# Reading a minibinder's interface with a Nisaea PAS domain protein

The target is a PAS domain-containing protein from Nisaea, possibly just one domain of it: MNDYSLRFRDDGGLMSSVALPEDAPAVRPARFLLDRWHSLAQDGLPARSDFPPEDFGNLLGRVSLLDATDDGSDFIYRIYAVIAANKGGIDLTGKRISSMPYPDYAAVLVEQCKTALATGKPTIHENRFRWRSRAYGICAVRLPVMEEKSGRPALFVVDLHADPNKKPDKALYMPQV

The starting design is a 74-residue minibinder: LKMKDINLTREEAKKVLSELKKEYKYLYGELEKLEKRAEEEGFDVLEEELDKVGNQIQSVEYKQVIYIFYIDSL

Co-folded model of the target and the binder:
């Protein structure tokens, strides 16, 4: 784990953001989650408890869970994706999206989360960003659910590679440290 | 390991998660050493060792997530 915060001062940031349909090729690895969500969403949002960790399969380490703040202006990570924490060097669990050192990118993520809650249906966005002279992409699948304990909607977010021919894992998540 | 099979207090589960994070850091350091050797000796030569460490890392990451979900469920 390198200290990317020193190399990442004014580099990095959102290059583009595009909404995708559920049948987009980049979404294929998460099709089983989308199918499950739709099968459960007959009379409103699926319950958060309908998605135990075992149901995420090989995507489990790419899953975050977020609550909106009380004023609805931001989101707080209840669960921050373990692969992001391990590779990126910072665990954002308990922190706001807007605490990222990329205010423009964070603002886009907040608006995408608001859209998923407002529509009450899965949303998919391809967000491309620059890190150290490279372009990288994340295809984020957002699944709104009902958190039974609070009676408020929450969001599962599953991060996929937008460009599966581009590896390494560092390219999936911008460093936050 | 399944979340339903865990029967720990919040404090006990947090301790297990802390140990898993330490184990991850150790294994990742070992992977970096092996990858550096593989650049010199050939990735095919060290394939079995790389696969073993990679599998250990995946197992630890899986356990981390299970305990994170468990703690969140409390």
């Amino acid at each position: 784990m390198n200290d990317y915060s020193l190399r990442f001062r004014d580099d990095g940031g959102l290059m583009s953001s595009v909404a995708l349909p559920e049948d987009a090729p980049a979404v294929r690895p998460a099709r089983f989650l989308l199918d499950r969500w739709h099968s459960l969403a007959q009379d409103g949002l699926p319950a958060r408890s309908d998605f135990p960790p075992e149901d995420f399969g090989n995507l489990l380490g790419r899953v975050s869970l977020l609550d909106a703040t009380d004023d609805g202006s931001d989101f707080i990570y209840r669960i921050y994706a373990v692969i992001a924490a391990n590779k990126g060097g910072i665990d954002l669990t308990g922190k706001r999206i807007s605490s990222m050192p990329y205010p423009d990118y964070a603002a886009v993520l907040v608006e995408q989360c608001k859209t998923a809650l407002a529509t009450g249906k899965p949303t998919i966005h391809e967000n491309r960003f620059r890190w150290r002279s490279r372009a990288y992409g994340i295809c984020a699948v957002r699944l709104p659910v009902m958190e039974e304990k609070s009676g408020r909607p929450a969001l599962f977010v599953v991060d996929l590679h937008a460009d599966p021919n581009k590896k390494p894992d560092k390219a999936l998540y911008m460093p936050q440290v | 390991l399944k979340m339903k099979d865990i029967n720990l207090t919040r404090e006990e589960a947090k301790k297990v998660l802390s140990e898993l994070k330490k184990e991850y850091k150790y294994l990742y350091g070992e992977l970096e050493k092996l990858e550096k050797r593989a650049e010199e000796e050939g990735f095919d030569v060290l394939e079995e060792e790389l696969d073993k460490v990679g599998n250990q890392i995946q197992s630890v990451e899986y356990k981390q997530v299970i305990y994170i979900f468990y703690i969140d469920s409390l």

The site on the target has a hydrophobic patch formed by Pro53, Phe56, Leu60 and Val82 in helices, and Ile79 and Phe156 in strands. Around it lie polar residues, including Glu54, Arg78, Asn86, Asp91 and Lys149. The binder lays its second helix across this surface, with further contacts from helix 1 and both ends of the chain.

All structures and binding outcomes here come from computation, not measurement. Each variant makes a substitution in the template, the best design so far, and is compared with it.

## Helix 2 and the hydrophobic patch

What does Val65Ala do in the binder's second helix?

Result: The variant is predicted to bind better, and it becomes the template. Val65 rests against the target's Leu60 and Val82, while alanine keeps only Leu60. Nearby, the binder's Glu61 gains contact with Ile83, and its Ile66 with Glu54 and Leu60. There are losses too: the salt bridge from binder Lys21 to Asp91, the contact of Phe69 with Phe56, and the backbone hydrogen bond from Ser73 to Lys149. A plausible reading is that a smaller side chain lets the helix settle more comfortably, helped by alanine's preference for helices.

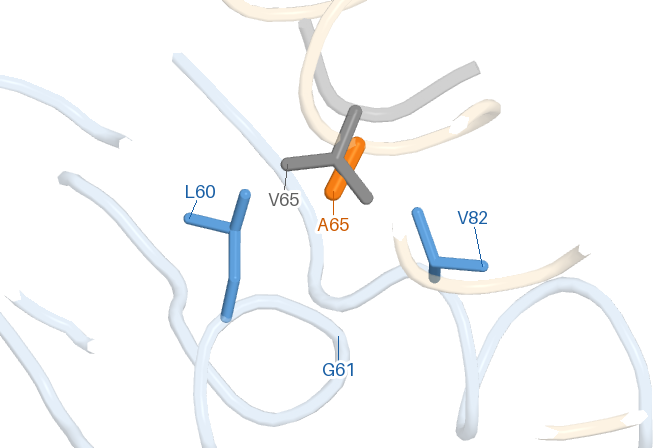
Val65Ala beside Leu60, Gly61 and Val82, with the old side chain in gray, the new one in orange and target residues in blue. Throughout, dashed lines are the polar contacts of just the one model drawn; the text counts only contacts that most of the models share.

How does Ile66Met fare, one position along?

Result: Predicted binding is unchanged, so isoleucine stays. Ile66 touches the target's Pro53, Glu54 and Leu60, and methionine retains Pro53 and Leu60. Either a branched or a flexible hydrophobic side chain appears able to cover this part of the patch.

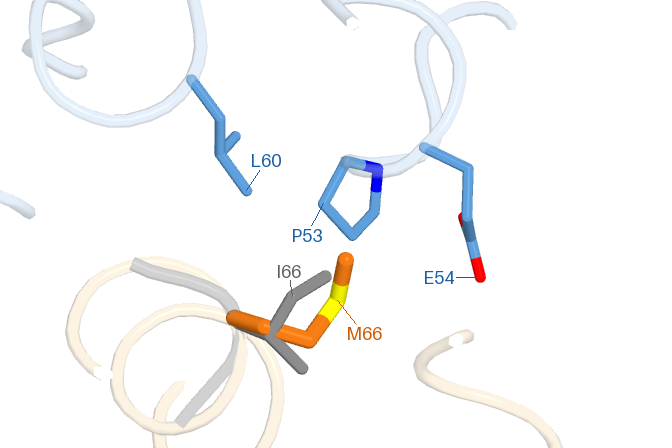
Ile66Met with the target's Pro53, Glu54 and Leu60.

What happens with Phe69Val?

Result: This variant is predicted to bind far more weakly and is set aside. The phenylalanine ring spans the target's Pro53, Leu60, Ile79 and Phe156, whereas valine reaches only Pro53. The binder's Ile66 also loses touch with Pro53 and Glu54. Both side chains are hydrophobic, so size and shape are the likely issue: valine cannot fill the space, and the neighboring packing suffers with it.

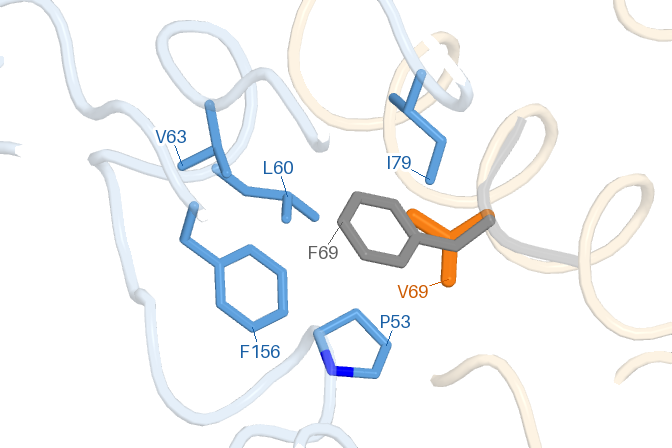
Phe69Val among the target's Pro53, Leu60, Val63, Ile79 and Phe156.

## The polar rim at Asn86 and Glu54

What is the effect of Tyr24Glu in helix 1?

Result: Predicted binding stays about level, and the template keeps tyrosine. The ring lies against the target's Asn86, and glutamate replaces that packing with a hydrogen bond to the same residue. The binder's Ser73 regains its bond to Lys149, but Gln64 loses its bond to Asn86 and Glu61 leaves Ile83. An asparagine amide can accept either kind of neighbor, and the exchanges seem to balance.

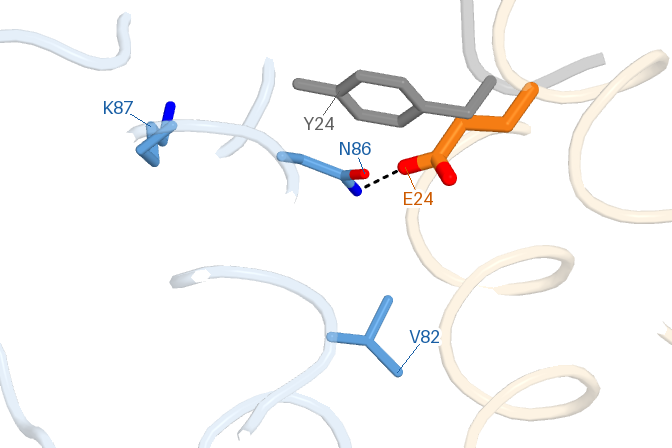
Tyr24Glu near the target's Val82, Asn86 and Lys87.

Does Lys2Ser, in the N-terminal loop, change the picture?

Result: The variant is predicted to bind about as well as the template and is not carried forward. Lys2 leans on the target's Glu54, and serine forms a hydrogen bond with it instead. Although lysine complements glutamate in charge, that charge evidently offers no net advantage over a small hydroxyl here.

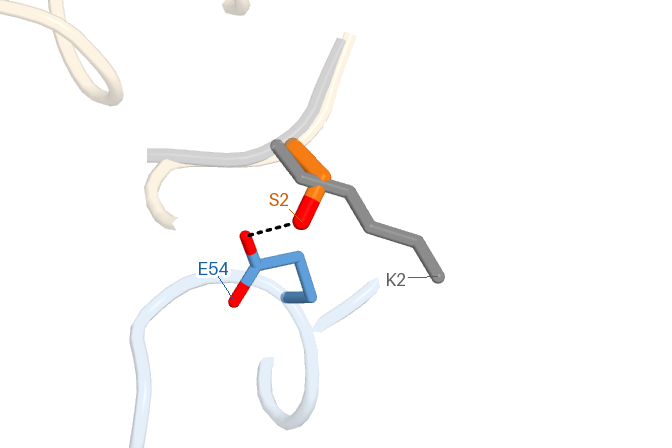
Lys2Ser next to the target's Glu54.

Where does Glu61Tyr, in helix 2, leave the design?

Result: Predicted binding is reduced, so glutamate remains. Glu61 contacts the target's Val82 and Ile83. Tyrosine keeps both and adds packing and a hydrogen bond with Asn86. Elsewhere, the binder's Ser73 bonds to Lys149, while Asp72 stops packing against Arg78. These contacts do not explain the drop. The ring may be awkward to accommodate, or the negative charge may be useful; either way, extra contacts do not guarantee a better prediction.

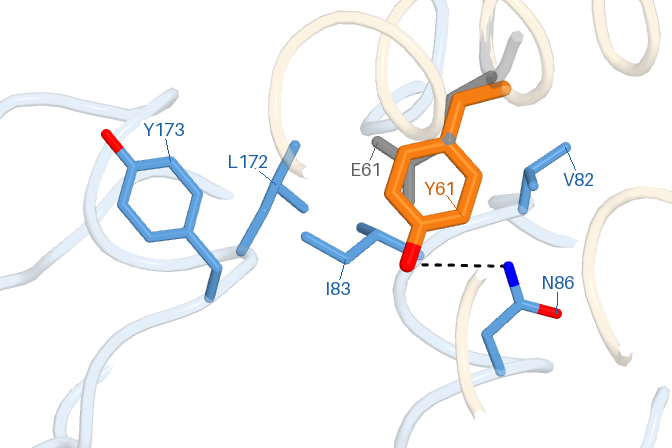
Glu61Tyr with the target's Val82, Ile83, Asn86, Leu172 and Tyr173.

## Helix 2 from Leu60 to Arg78

What comes of Ala65Gly, which removes the side chain altogether?

Result: Predicted binding is essentially unchanged, and alanine is retained. Alanine sits against the target's Leu60, while glycine only grazes Leu60 and Val82. The binder's Phe69 recovers Phe56, but Lys2 loses its packing on Glu54 and Asp72 its packing on Arg78. Taken with the valine comparison, this suggests that being small matters more at position 65 than any contact its side chain makes.

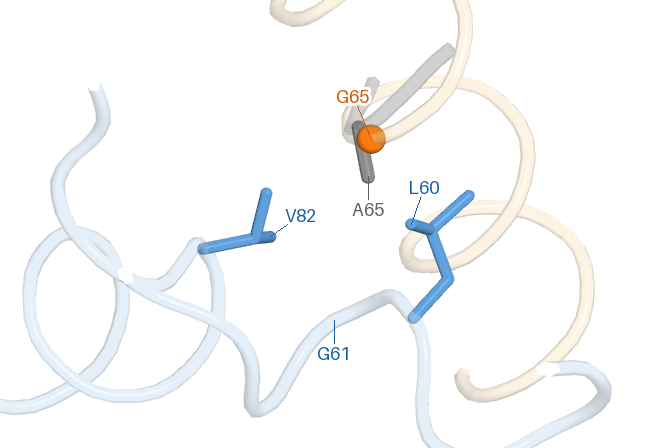
Ala65Gly beside the target's Leu60, Gly61 and Val82.

And Asp72Gly, near the end of the same helix?

Result: The variant is predicted to bind worse and is dropped. Asp72 lies against the target's Arg78 and Ile79 and forms a salt bridge with the arginine. Glycine is left with a faint touch on Arg78. Losing the charge pair is a likely cause, although this substitution also removes packing and makes the backbone more flexible.

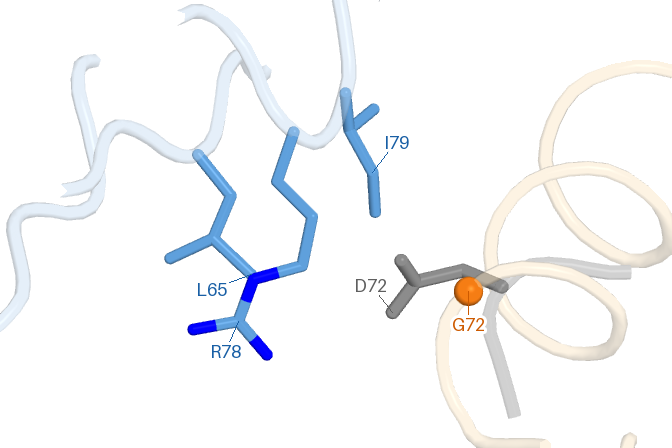
Asp72Gly with the target's Leu65, Arg78 and Ile79.

## The Val82 and Asn86 face

How does the design respond to Gln64Arg in helix 2?

Result: Predicted binding holds steady, and glutamine stays. Both side chains pack against the target's Val82 and hydrogen bond to Asn86, arginine offering a similarly flexible stem with a polar tip. The binder's Glu61 loses Ile83 and its Asp72 no longer packs on Arg78, at no apparent net cost.

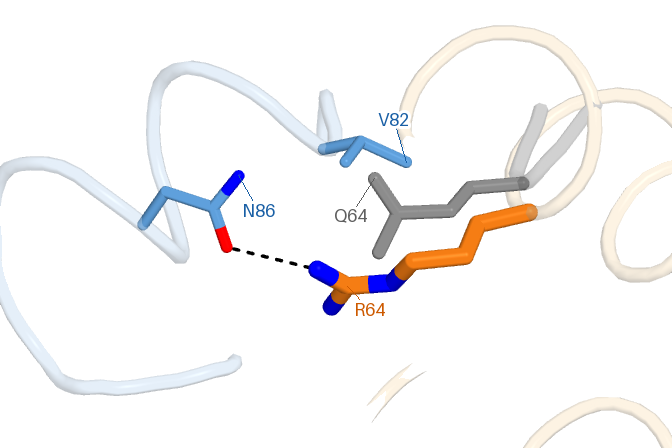
Gln64Arg facing the target's Val82 and Asn86.

What about Gln64Leu, a nonpolar side chain in the same place?

Result: It is predicted to bind about equally well, so the template stands. Leucine keeps the contact with the target's Val82 but cannot hydrogen bond to Asn86. The binder also shifts on the target: its Tyr24 meets Val82, Tyr28 meets Asn86, and Glu61 moves off Val82. The hydrogen bond therefore looks dispensable, at least when helix 1 supplies new contacts.

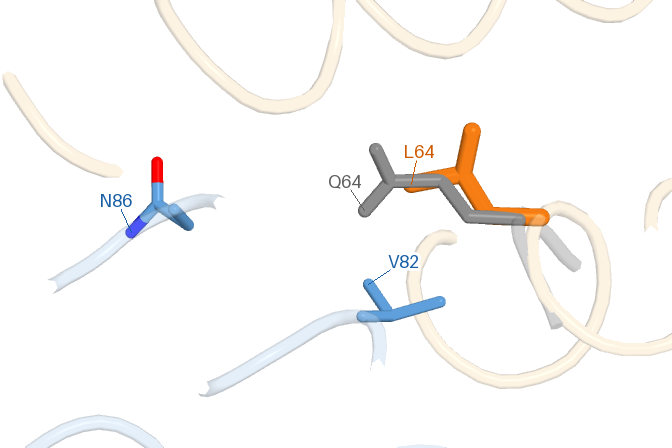
Gln64Leu with the target's Val82 and Asn86.

How does Gln64Phe compare?

Result: This variant is predicted to bind more weakly and is not kept. Phenylalanine also touches the target's Val82 and gives up the bond to Asn86, while the binder's Ser73 regains its bond to Lys149. Since leucine loses the same Asn86 bond without penalty, the broad, rigid ring is the more likely problem.

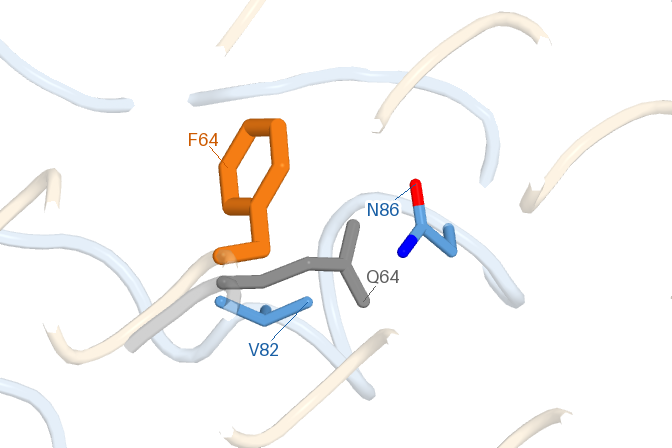
Gln64Phe beside the target's Val82 and Asn86.

## The target's C-terminal stretch

What does Glu35Gln do in helix 1?

Result: There is no appreciable change in predicted binding, and glutamate is kept. Glu35 only brushes the target's Lys170, and glutamine makes no lasting contact with the target. Any attraction between those opposite charges seems too peripheral to matter.

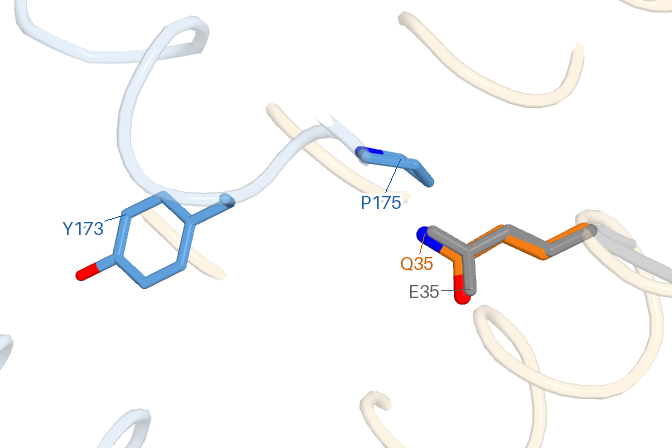
Glu35Gln near the target's Tyr173 and Pro175, with the old binder laid onto the new pose.

## Around Val82 and Ile79

What follows from Gln64Tyr, an aromatic ring with a hydroxyl?

Result: Predicted binding is reduced, leaving glutamine in place. Tyrosine contacts the target's Val82, but its hydroxyl does not replace glutamine's hydrogen bond to Asn86. With arginine and leucine tolerated and both aromatic substitutions disfavored, position 64 appears more sensitive to shape than to polarity.

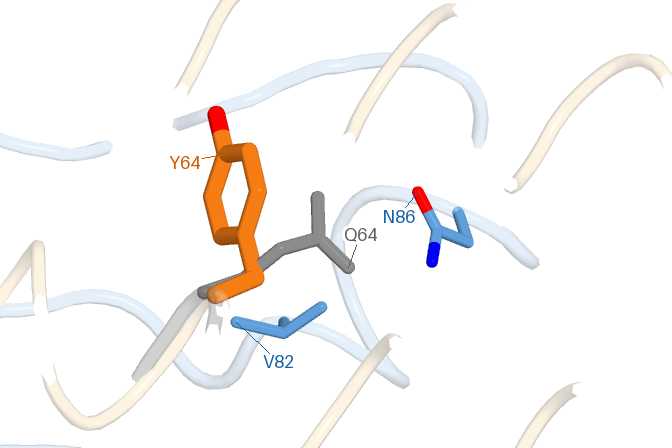
Gln64Tyr next to the target's Val82 and Asn86.

What does Ile68Ala do, one helical turn further on?

Result: The variant is predicted to bind more tightly and becomes the template. Ile68 presses against the target's Ile79, which alanine hardly reaches. Meanwhile, contacts from the starting design return: the binder's Lys21 forms its salt bridge with Asp91, Phe69 meets Phe56, and Ser73 bonds to Lys149 through its backbone. As at position 65, trimming a branched side chain may let the whole helix seat better. The returning contacts need not be the cause, since the Ser73 bond also appears in variants predicted to bind worse.

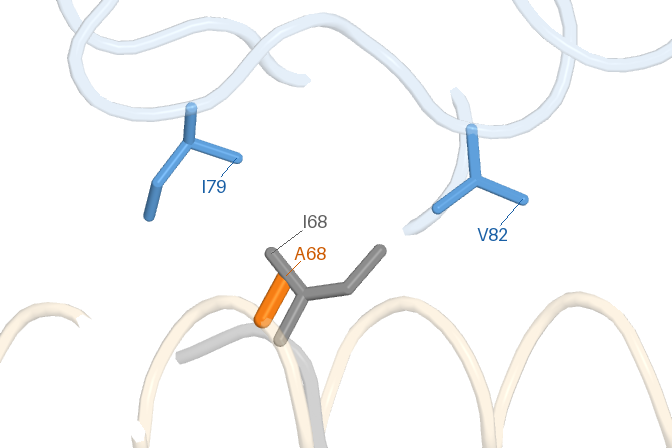
Ile68Ala with the target's Ile79 and Val82.

## The edges of the interface

How does Leu74Ser, the binder's last residue, play out?

Result: Predicted binding is about the same, so leucine stays. In the template, Leu74 makes only a glancing contact with the target's Lys149, and serine has no consistent partner. A hydrophobic side chain seems to contribute little at this loop position.

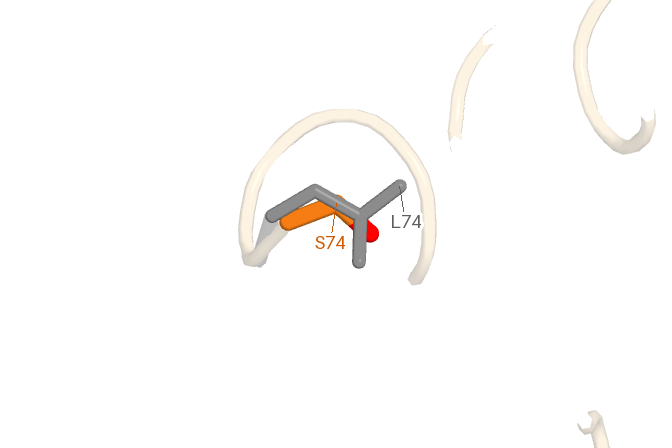
Leu74Ser, with no target residue close enough to be drawn.

What is the effect of Tyr24Phe, which removes a hydroxyl in helix 1?

Result: Predicted binding is unchanged, and tyrosine remains. Phenylalanine preserves the packing on the target's Asn86 and adds contact with Tyr173, to which the binder's Glu61 now forms a hydrogen bond. These additions bring no evident benefit. Together with the glutamate variant, this marks position 24 as tolerant.

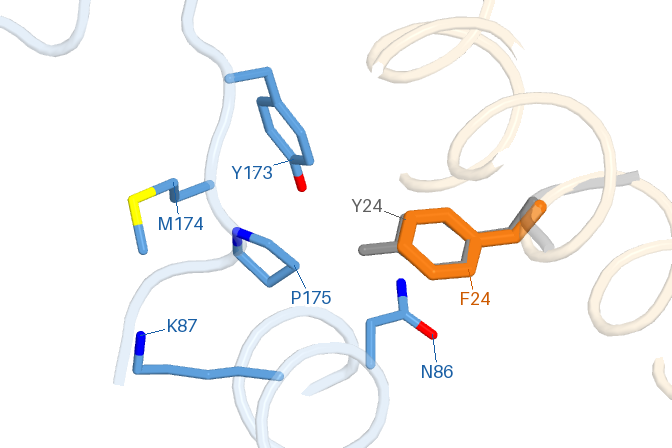
Tyr24Phe near the target's Asn86, Lys87, Tyr173, Met174 and Pro175.

## The whole interface

The best design carries Val65Ala + Ile68Ala: LKMKDINLTREEAKKVLSELKKEYKYLYGELEKLEKRAEEEGFDVLEEELDKVGNQIQSVEYKQAIYAFYIDSL

It is predicted to bind far better than the starting design, and its interface is modelled with confidence.

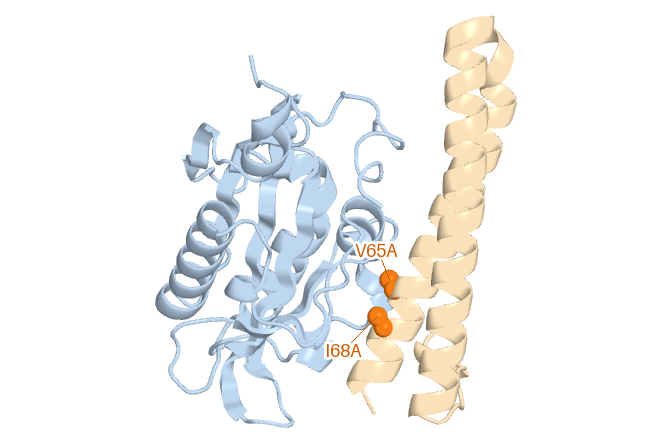
The final complex, with the target in pale blue, the binder in pale orange and the side chains that differ from the start as orange spheres.

The predictions favor a helix with a large hydrophobic anchor and small residues beside it. The anchor is the binder's Phe69, whose ring spans the target's Pro53, Phe56, Leu60, Ile79 and Phe156. Isoleucine or methionine at binder position 66 covers Pro53 and Leu60, and aspartate at 72 pairs with Arg78. Positions 65 and 68 do better with alanine than with their original branched side chains, and glycine also serves at 65.

Facing the target's Val82 and Asn86, the predictions favor glutamate over tyrosine at binder position 61, and glutamine, arginine or leucine at 64. Positions 2, 24, 35 and 74 accept the alternatives tried. The changes to avoid are shrinking Phe69, stripping away the Asp72 side chain, and placing aromatic rings at 61 or 64.